# Editing an antibody Fv against an FkbM family methyltransferase

Target, a Pseudomonadota FkbM family methyltransferase (possibly a single domain): MWLTEALAATLRPGMVFADVGANLGYFTLLAADLVGSQGRVHAFEPNPPIAGRLRRSVQVNGFAERVSLHECGLSDV

Starting antibody Fv: VH: DVQLKQSGSSLVQPSQSLSVTCTVSGFSPHFYSDHWVRQSPGKGLEWLGVINIGGSPDYNAAFISRLSITKDNSKSQVFFKMNSLQARDTAIYYCARYDFSIEVLTLTVYWGQGTSVTVSS VL: DIQVTQTPSSLSASLGGKVTITCKTSQDIDESVAWYQHKPGKGPRLLIHYTSQLAPGIPSRFSGSGSGRDYSFSISNLEPEDIATYYCLQHFSGQTFGGGTKLEIK

The two are predicted to dock like this:
């Protein structure tokens, strides 16, 4: 809850955001919304089944061009 | 349960602005975005733009110079404004809520009743 | 901008029959296509999203498939209530409707 409010107060159109440990994509979608079409979100999710669901969530919501999904196992936080 | 109610029909003179309010009732428990779509006799359906849950809009490039989508979350209202209307803008204008469940990857779309807009020649 | 070409623009078919509508896109949209039914006096109705996933409450006689730049939508066992205009929609970047396909049942 408070993290959602913090993102909404901080992210503005055109910003670049990194969502490390994106999981199912709640914050990825929120960030993609807030940064807009001129912004970018880098989502990091090393677990392949979870990353697959994240990709679908990104695509269904029309954010495919502003979200870069990275399935990084070795570059996790 | 989600219902969208739009302001009524409008007769608009050329070069004037259109304003439509979409009032949303019911609860959307998932990620959602509010879209505007019009249906015109010559072109069928046309996507105009969206305002997402976080409040930043995206616009169809063909309309970006004359379109503004904003919202007031405290009143559950989305505001659509389009400037410089011409005869070709005669259409039915719809708001729609896209409600997406991340957990089950399911999209549900709720539509307003439409606002009939006529731009007189 | 992603361009969407929907064919055919109109169809005539018999009750109980099957029809197929196609959409081609100007770039690979990675299965980001939806299909809508639109009847006069009503808002459009989502039938399918993400190429093949039926929306809640939509019967399985509606189906979708495709990949890359080429997508198809079919209605089998046509019923009188299927008389409508059908639209594909790309949702990869922004949204773009196809030109529509008007279905009549003779």
């Amino acid at each position: 809850m408070w993290l959602t409010e913090a993102l909404a107060a901080t992210l503005r159109p055109g910003m670049v955001f990194a969502d490390v440990g994106a999981n199912l994509g709640y914050f990825t979608l929120l960030a993609a919304d807030l940064v807009g079409s001129q912004g970018r979100v880098h989502a990091f999710e090393p677990n392949p089944p979870i990353a697959g669901r994240l990709r679908r969530s990104v695509q269904v919501n029309g954010f495919a061009e502003r979200v870069s999904l990275h399935e990084c196992g070795l570059s996790d936080v | 349960d989600v219902q969208l109610k739009q302001s009524g029909s409008s007769l608009v003179q050329p070069s004037q602005s259109l304003s439509v309010t979409c009032t949303v009732s019911g609860f959307s428990p998932h990620f959602y975005s509010d879209h505007w779509v019009r249906q015109s006799p010559g072109k069928g359906l046309e996507w105009l733009g969206v305002i997402n849950i976080g409040g930043s809009p995206d616009y169809n490039a063909a309309f970006i110079s004359r379109l503004s989508i904003t919202k007031d979350n405290s009143k559950s209202q989305v505001f659509f404004k389009m400037n410089s209307l011409q005869a070709r803008d005669t259409a039915i204008y719809y708001c729609a809520r896209y409600d997406f469940s991340i957990e089950v990857l399911t999209l549900t779309v709720y539509w307003g009743q439409g606002t009939s807009v006529t731009v007189s020649s | 901008d992603i361009q969407v070409t929907q064919t055919p623009s109109s169809l005539s078919a018999s009750l109980g029959g099957k029809v197929t509508i196609t959409c081609k896109t100007s770039q690979d949209i990675d299965e980001s296509v939806a299909w809508y039914q639109h009847k006069p006096g009503k808002g459009p109705r989502l039938l399918i999203h993400y190429t093949s996933q039926l929306a809640p409450g939509i019967p399985s006689r509606f189906s979708g498939s495709g990949s890359g730049r080429d997508y198809s939508f079919s209605i089998s066992n046509l019923e009188p209530e299927d008389i409508a205009t059908y639209y594909c929609l790309q949702h990869f970047s922004g949204q773009t409707f196809g030109g529509g396909t008007k279905l009549e049942i003779k």

The site spans two helical stretches and their adjoining loops. One stretch presents Tyr26, Leu29, Leu30, Asp33 and Leu34. The other runs from Arg53 through Arg56, Ser57, Gln59 and Val60 to Asn61, and leads into a loop bearing Phe63, Glu65 and Arg66.

Every structure and outcome here is computed, and none is measured. Binder residues are marked HC (heavy chain) or LC (light chain) and numbered sequentially along each chain; unmarked residues belong to the target. Each design is compared with the parent, the best design so far.

## The surface around Val60 and Asn61

Design 1 makes HC Ser33Arg, Asn52Tyr, Ile53Leu and Phe100Tyr. It outperforms the starting Fv in silico and becomes the parent. HC Ser33 had no lasting contact, whereas the longer arginine hydrogen-bonds to Asn61 and the Val60 backbone. HC Tyr100 keeps the phenylalanine's packing, reaches Leu29 and adds a hydrogen bond to Ser57. HC Tyr52 gives up a bond to Asp33 but still lies against it and Phe63, and HC Leu53 keeps its backbone bond to Asp33. The new polar contacts plausibly share the credit.

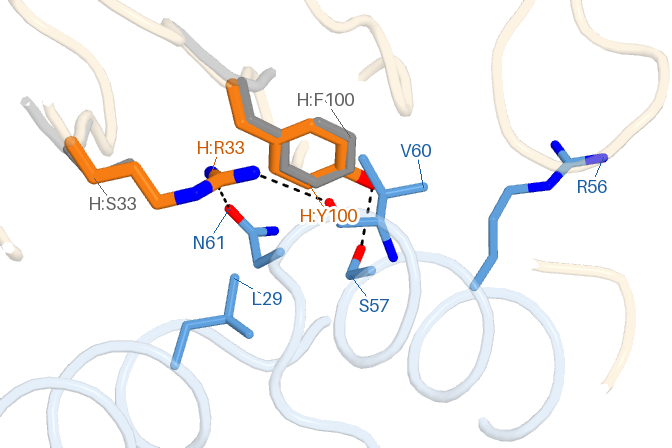
HC Phe100Tyr and Ser33Arg beside Ser57, Val60 and Asn61, with old side chains gray, new ones orange and target residues blue. Dashes in these pictures mark polar contacts in a single prediction; the text follows the consensus of the predictions, so the two can differ.

Design 2 combines HC Arg33Lys, Tyr100His and Leu105Val with LC Tyr50His. Predicted affinity is lower, and the parent stays. HC Lys33 holds Asn61 but misses the Val60 backbone, which arginine's broader guanidinium group can also engage. HC His100 keeps the Ser57 bond while losing Leu29 and Asn61. HC Val105 leaves Arg53, and LC His50 no longer rests against Gln59 and Val60. Each smaller side chain covers less of the target.

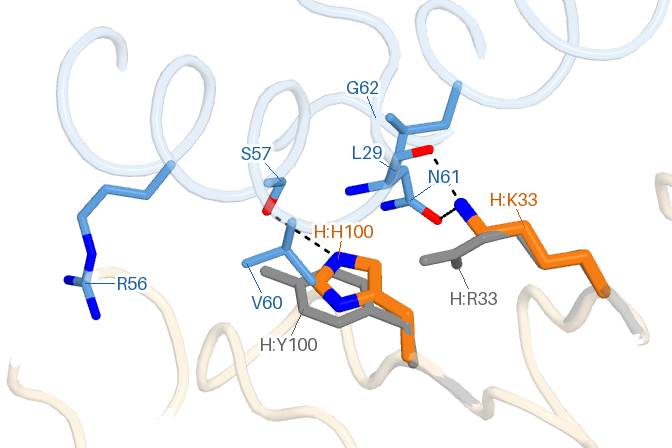
HC Tyr100His and Arg33Lys near Leu29, Ser57, Val60 and Asn61.

In design 3, the edits are HC Phe31Leu, Tyr52His and Tyr100Asn, plus LC Tyr50His. Computed binding goes down sharply, so none is kept. HC Asn100 only grazes the surface that tyrosine covered, probably a major cost. HC Leu31 touches just Tyr26 and Leu29, where phenylalanine spread from Leu29 to Phe63. LC His50 retreats to Arg56, while HC His52 retains its neighbours.

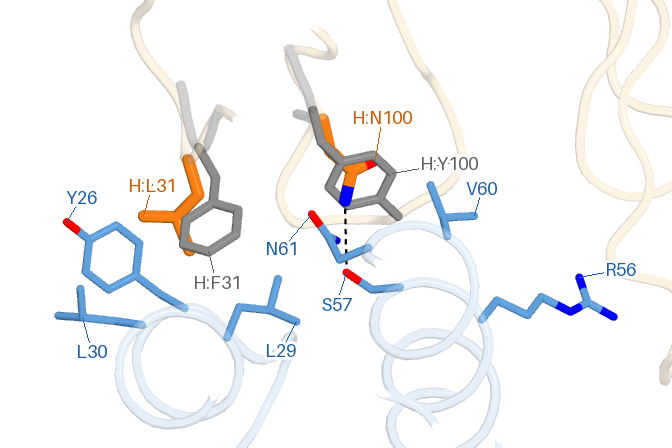
HC Tyr100Asn and Phe31Leu with Tyr26, Leu29, Ser57 and Asn61.

## The edges at Gln59, Glu65 and Arg66

Design 4 carries LC Glu31Lys and Phe92Tyr. The pair is predicted to be helpful, and this design becomes the parent. LC Tyr92 meets Ala64 and Glu65 just as phenylalanine did, and neither residue at LC 31 makes a persistent contact. A hydrogen bond to Gln59 passes from LC Tyr50 to LC Ser32. These contacts do not explain the gain.

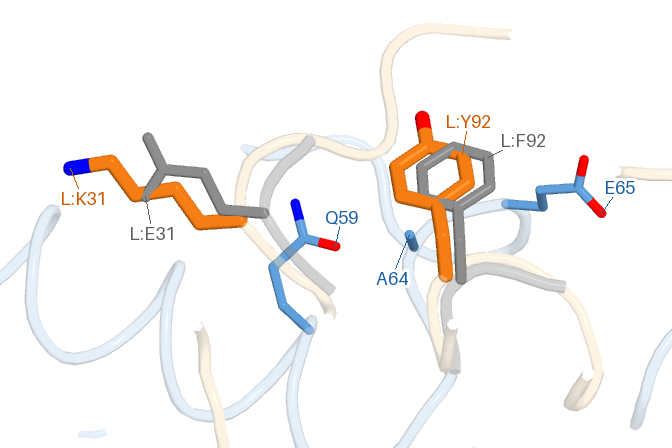
LC Phe92Tyr and Glu31Lys near Gln59, Ala64 and Glu65.

Design 5 introduces HC Tyr52Phe, Gly54Met and Asp58Ile with LC Asp30Asn. It is inferior by the score and is set aside. HC Met54 adds packing against Leu30, Asp33 and Leu34, and HC Phe52 keeps the ring contacts. However, HC Ile58 forfeits the Arg66 salt bridge and Ser37 hydrogen bond, while LC Asn30 loses the Arg55 salt bridge and Gln59 bond. The polar losses together may outweigh the added packing.

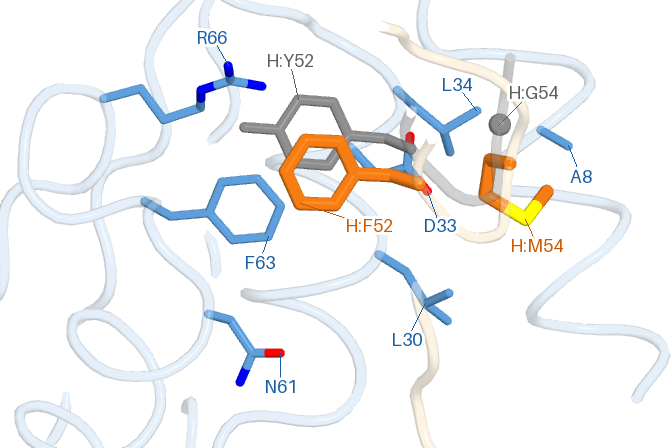
HC Tyr52Phe and Gly54Met beside Leu30, Asp33, Leu34 and Phe63.

Design 6 pairs HC Arg33Lys, Leu53Ile and Asp58Asn with LC Ser93Gly. It underperforms in silico, leaving the parent in place. HC Lys33 again misses the Val60 backbone, HC Asn58 disengages from Ser37 and Arg66, and LC Gly93 has no hydroxyl to offer Glu65. HC Ile53 preserves the backbone bond to Asp33, so the other edits are the likelier causes.

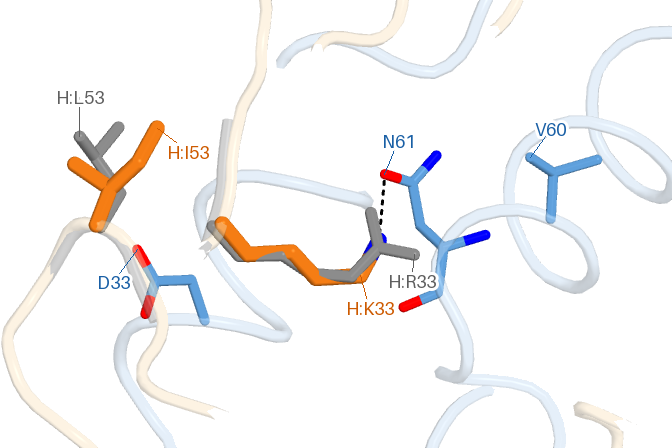
HC Arg33Lys and Leu53Ile near Asp33, Val60 and Asn61.

## CDR-H2 and the helix bearing Asp33

Design 7 makes HC Tyr52His, Gly54Leu and Leu105Glu. Computed binding goes up, and all three edits pass into the new parent. HC Leu54 keeps glycine's backbone bond to Asp33 and adds a nonpolar side chain against Leu30 and Leu34. HC Glu105 forms salt bridges with Arg53 and Arg56, matching charges that leucine could not neutralize. Both changes suit their surroundings, though their shares cannot be separated. HC His52 still touches Asp33 and Phe63.

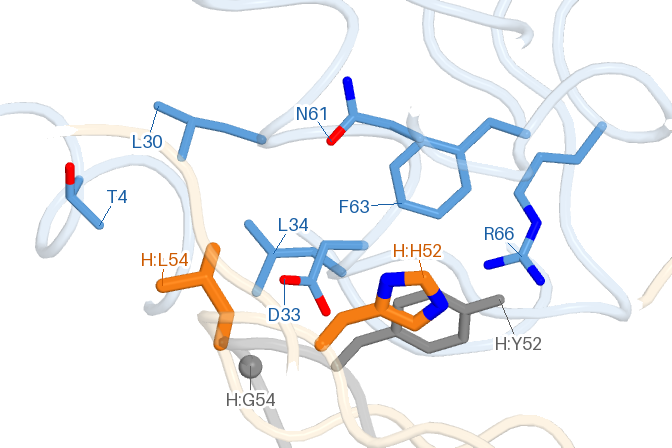
HC Tyr52His and Gly54Leu with Leu30, Asp33, Leu34 and Phe63.

Design 8 tries HC Leu53Val, Leu54Asp and Asp58Ser with LC Tyr50Lys. Predicted affinity is much lower, and the edits are dropped. HC Asp54 loses Leu30 and the backbone bond to Asp33; a carboxylate is probably unwelcome beside leucines and another acid. HC Ser58 abandons Arg66, and LC Lys50 sets a positive charge against Arg56. New contacts from HC Val53 to Leu34 and LC Lys50 to Val60 evidently do not compensate.

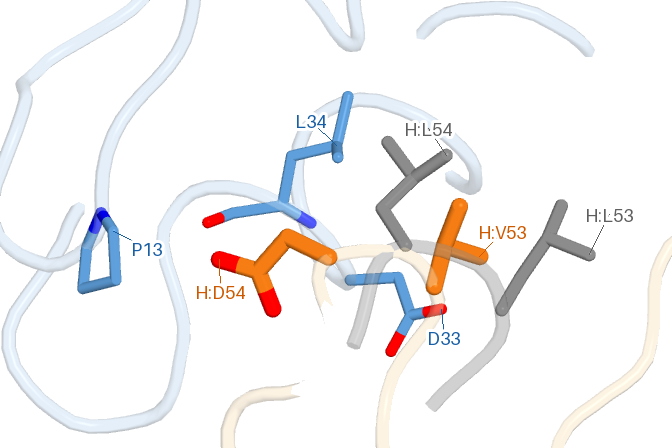
HC Leu54Asp and Leu53Val near Asp33 and Leu34, with the old binder laid onto the new pose.

Design 9 brings HC His52Tyr, Pro57Thr and Asp58Leu together with LC His91Asn. It is superior by the score and takes over as parent. The restored HC Tyr52 now hydrogen-bonds to the Asn61 backbone. LC Asn91 keeps histidine's bond to the Gln59 backbone and trades packing against Val60 for a bond to its backbone. HC Thr57 and Leu58 merely brush Ser37. The Arg66 salt bridge disappears, so it seems dispensable, and its loss alone may not explain the earlier declines.

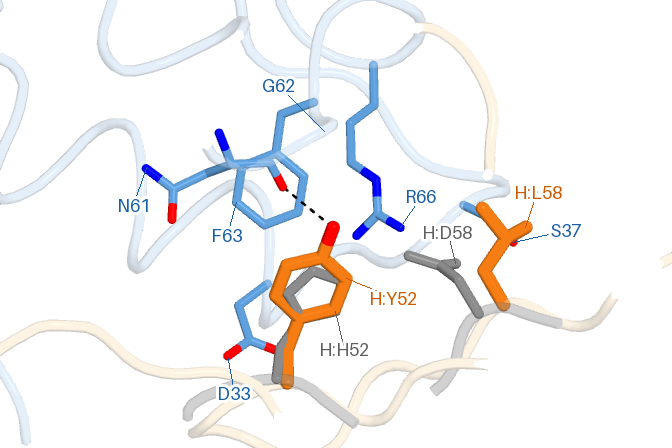
HC His52Tyr and Asp58Leu near Asp33, Ser37, Asn61, Phe63 and Arg66.

## The CDR-H2 and CDR-H3 side chains

Design 10 consists of HC Ser56His, HC Tyr100Asp and LC Ser93Lys. The set is predicted to be very harmful and is discarded. The complex cannot be modelled with confidence, so only the old contacts offer clues. HC Ser56 bonded to Asp33 and Arg66, HC Tyr100 covered Ser57, Val60 and Asn61, and LC Ser93 bonded to Glu65. Any of these could have been disrupted.

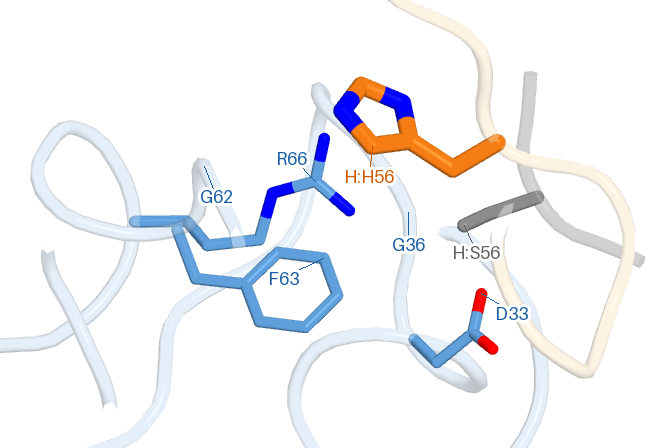
HC Ser56His near Asp33, Phe63 and Arg66.

Design 11 makes HC Tyr52Leu and Ile102Val. It underperforms badly in silico, and the parent stands. HC Leu52 still touches Asp33 and Phe63 but cannot hydrogen-bond to the Asn61 backbone. HC Val102 retains Leu24 and the backbone bond to Arg53, yet loses Tyr26 and Leu29. Isoleucine's extra carbon may be needed to span this nonpolar patch.

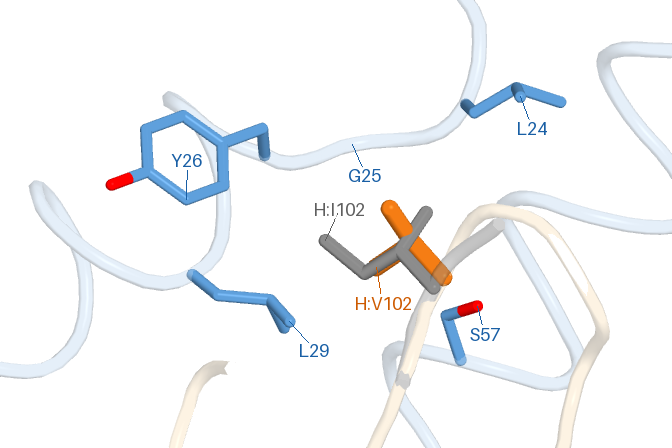
HC Ile102Val beside Leu24, Tyr26 and Leu29.

With design 12 come HC Tyr52Phe and Leu107Ala. Computed binding falls steeply, and neither is retained. HC Phe52 keeps the ring packing but lacks the hydroxyl for the Asn61 backbone, and HC Ala107 is too short to meet Val60. HC Phe31 also shifts away from Asp33, Asn61 and Phe63. Uncovering the nonpolar Val60 may matter as much as losing the hydrogen bond.

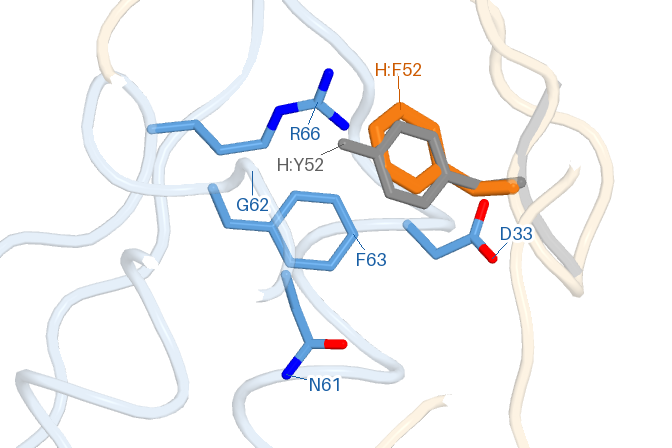
HC Tyr52Phe near Asp33, Asn61 and Phe63.

Design 13 combines HC Phe31Val and Tyr52Trp. Together they are predicted to be harmless but no improvement, so the parent is unchanged. HC Val31 keeps only Leu29, and HC Arg33 loses its Asn61 bond. HC Trp52, however, preserves the bond to the Asn61 backbone and extends over Gly62 and Arg66. The larger ring may offset those losses.

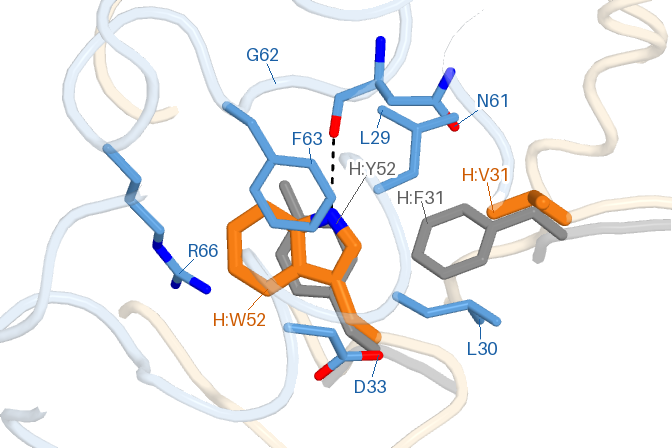
HC Tyr52Trp and Phe31Val with Leu29, Asn61, Gly62, Phe63 and Arg66.

Design 14 carries HC Tyr52Ala and Leu54Gln. Predicted affinity is lower, and the design goes no further. HC Ala52 touches only Asp33, giving up Phe63 and the Asn61 backbone. HC Gln54 keeps all of leucine's partners, although a polar amide probably suits Leu30 and Leu34 less well.

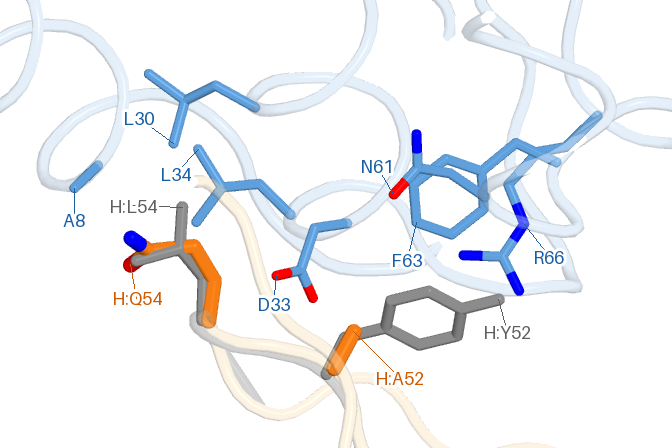
HC Leu54Gln and Tyr52Ala near Leu30, Asp33, Leu34 and Phe63.

## Both chains along the Arg53–Asn61 helix

Design 15 joins HC Tyr100Gln to LC His49Leu, Tyr50Trp and Ser93His. It is far inferior by the score and is not kept. HC Gln100 hydrogen-bonds to Ser57 and Asn61 but loses the ring's packing. LC Leu49, a framework residue, scarcely reaches Val60, and LC Trp50 leaves it, while LC His93 maintains the Glu65 bond. Again, exposing Val60 is a plausible cause.

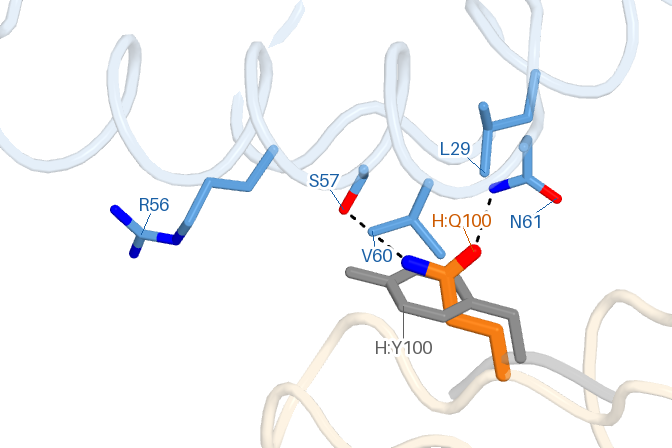
HC Tyr100Gln beside Ser57, Val60 and Asn61.

Design 16 makes HC Tyr100Gln and LC Asp30Leu. Computed binding goes down, so the parent remains. This time HC Gln100 lies against Ser57 and Val60 as well as making its hydrogen bonds, which may explain the milder decline. LC Leu30 cannot reproduce aspartate's bond to Gln59. LC Ser32 loses its Gln59 bond too, although LC Tyr50 gains one.

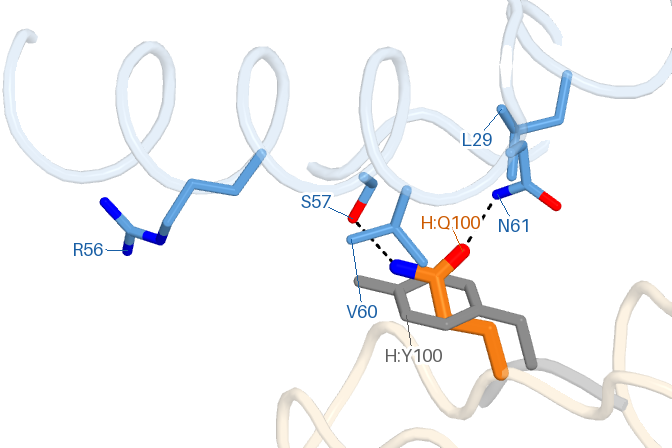
HC Tyr100Gln with Leu29, Ser57, Val60 and Asn61.

Design 17 introduces HC Arg33Asp, Gly55Lys and Thr57Ile with LC Ser93Ala. The combination is predicted to be strongly harmful and is dropped. HC Asp33 is short and has no side-chain donor, and the bonds to Val60 and Asn61 vanish. HC Lys55 loses glycine's backbone bond to the target's Asp33 despite its complementary charge, perhaps because the turn needs glycine's flexibility. LC Ala93 cannot bond to Glu65, and HC Ile57 makes no lasting contact.

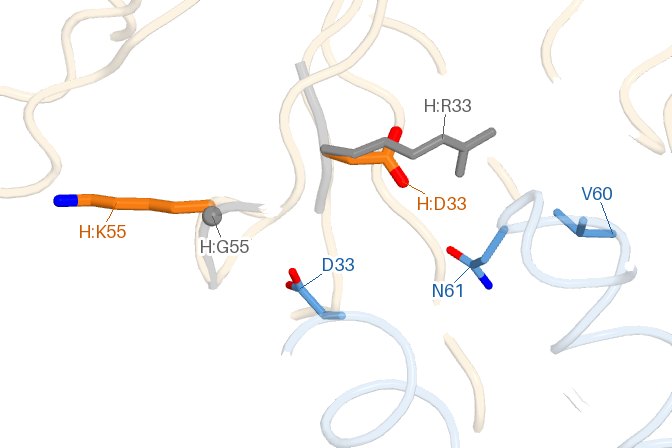
HC Arg33Asp and Gly55Lys near the target's Asp33, Val60 and Asn61.

Design 18 makes HC Tyr52Leu, Leu53Ile, Glu105Leu and Leu107Asn. Predicted affinity is far lower, and the parent is retained. No reliable pose emerges, so the new contacts are unknown. The edits remove the hydroxyl that met the Asn61 backbone, the charge paired with Arg53 and Arg56, and a nonpolar partner of Val60. These losses probably compound.

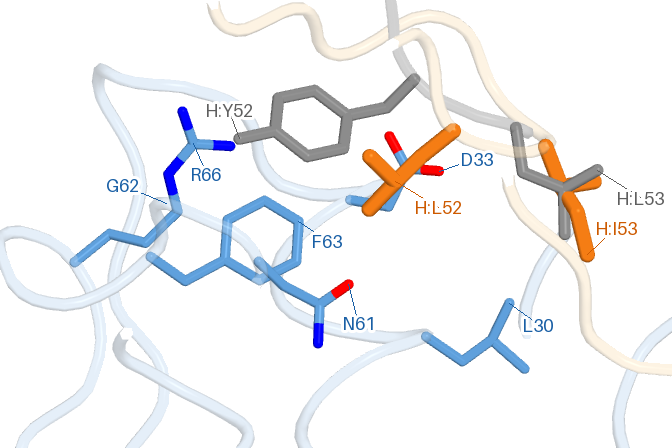
HC Tyr52Leu and Leu53Ile near Asp33, Asn61 and Phe63.

## The interface as a whole

Design 9 is the best overall. It far outperforms the starting Fv in silico, and its interface is predicted with confidence. It carries HC Ser33Arg, Asn52Tyr, Ile53Leu, Gly54Leu, Pro57Thr, Asp58Leu, Phe100Tyr and Leu105Glu, with LC Glu31Lys, His91Asn and Phe92Tyr.

Final sequence: VH: DVQLKQSGSSLVQPSQSLSVTCTVSGFSPHFYRDHWVRQSPGKGLEWLGVIYLLGSTLYNAAFISRLSITKDNSKSQVFFKMNSLQARDTAIYYCARYDYSIEVETLTVYWGQGTSVTVSS VL: DIQVTQTPSSLSASLGGKVTITCKTSQDIDKSVAWYQHKPGKGPRLLIHYTSQLAPGIPSRFSGSGSGRDYSFSISNLEPEDIATYYCLQNYSGQTFGGGTKLEIK

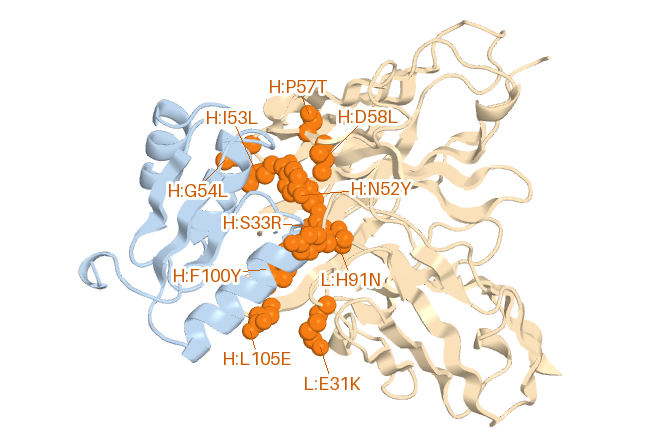
The final complex, with the target pale blue, the binder pale orange and side chains that differ from the start as orange spheres.

Because the edits came in groups, preferences at single positions remain inferences. Around Val60 and Asn61, the predictions favor packing combined with hydrogen bonding: arginine at HC 33, tyrosine at HC 100, and a large aromatic donor at HC 52, either tyrosine or possibly tryptophan. They favor keeping Val60 covered with HC Leu107, LC His49 and LC Tyr50, while LC Asn91 bonds to its backbone.

On the other helix, they favor a CDR-H2 backbone that grips Asp33, with HC Gly55 and Ser56 intact. Nonpolar surfaces call for leucine at HC 54, beside Leu30 and Leu34, and isoleucine at HC 102, against Leu24, Tyr26 and Leu29. At the polar rim, the predictions favor glutamate at HC 105 for Arg53 and Arg56, aspartate at LC 30 for Gln59 and serine at LC 93 for Glu65. A salt bridge to Arg66 appears optional.

The changes to avoid, as modelled, are smaller side chains at HC 100, 102 or 107, acids at HC 33 or 54, and any edit that leaves Val60 uncovered.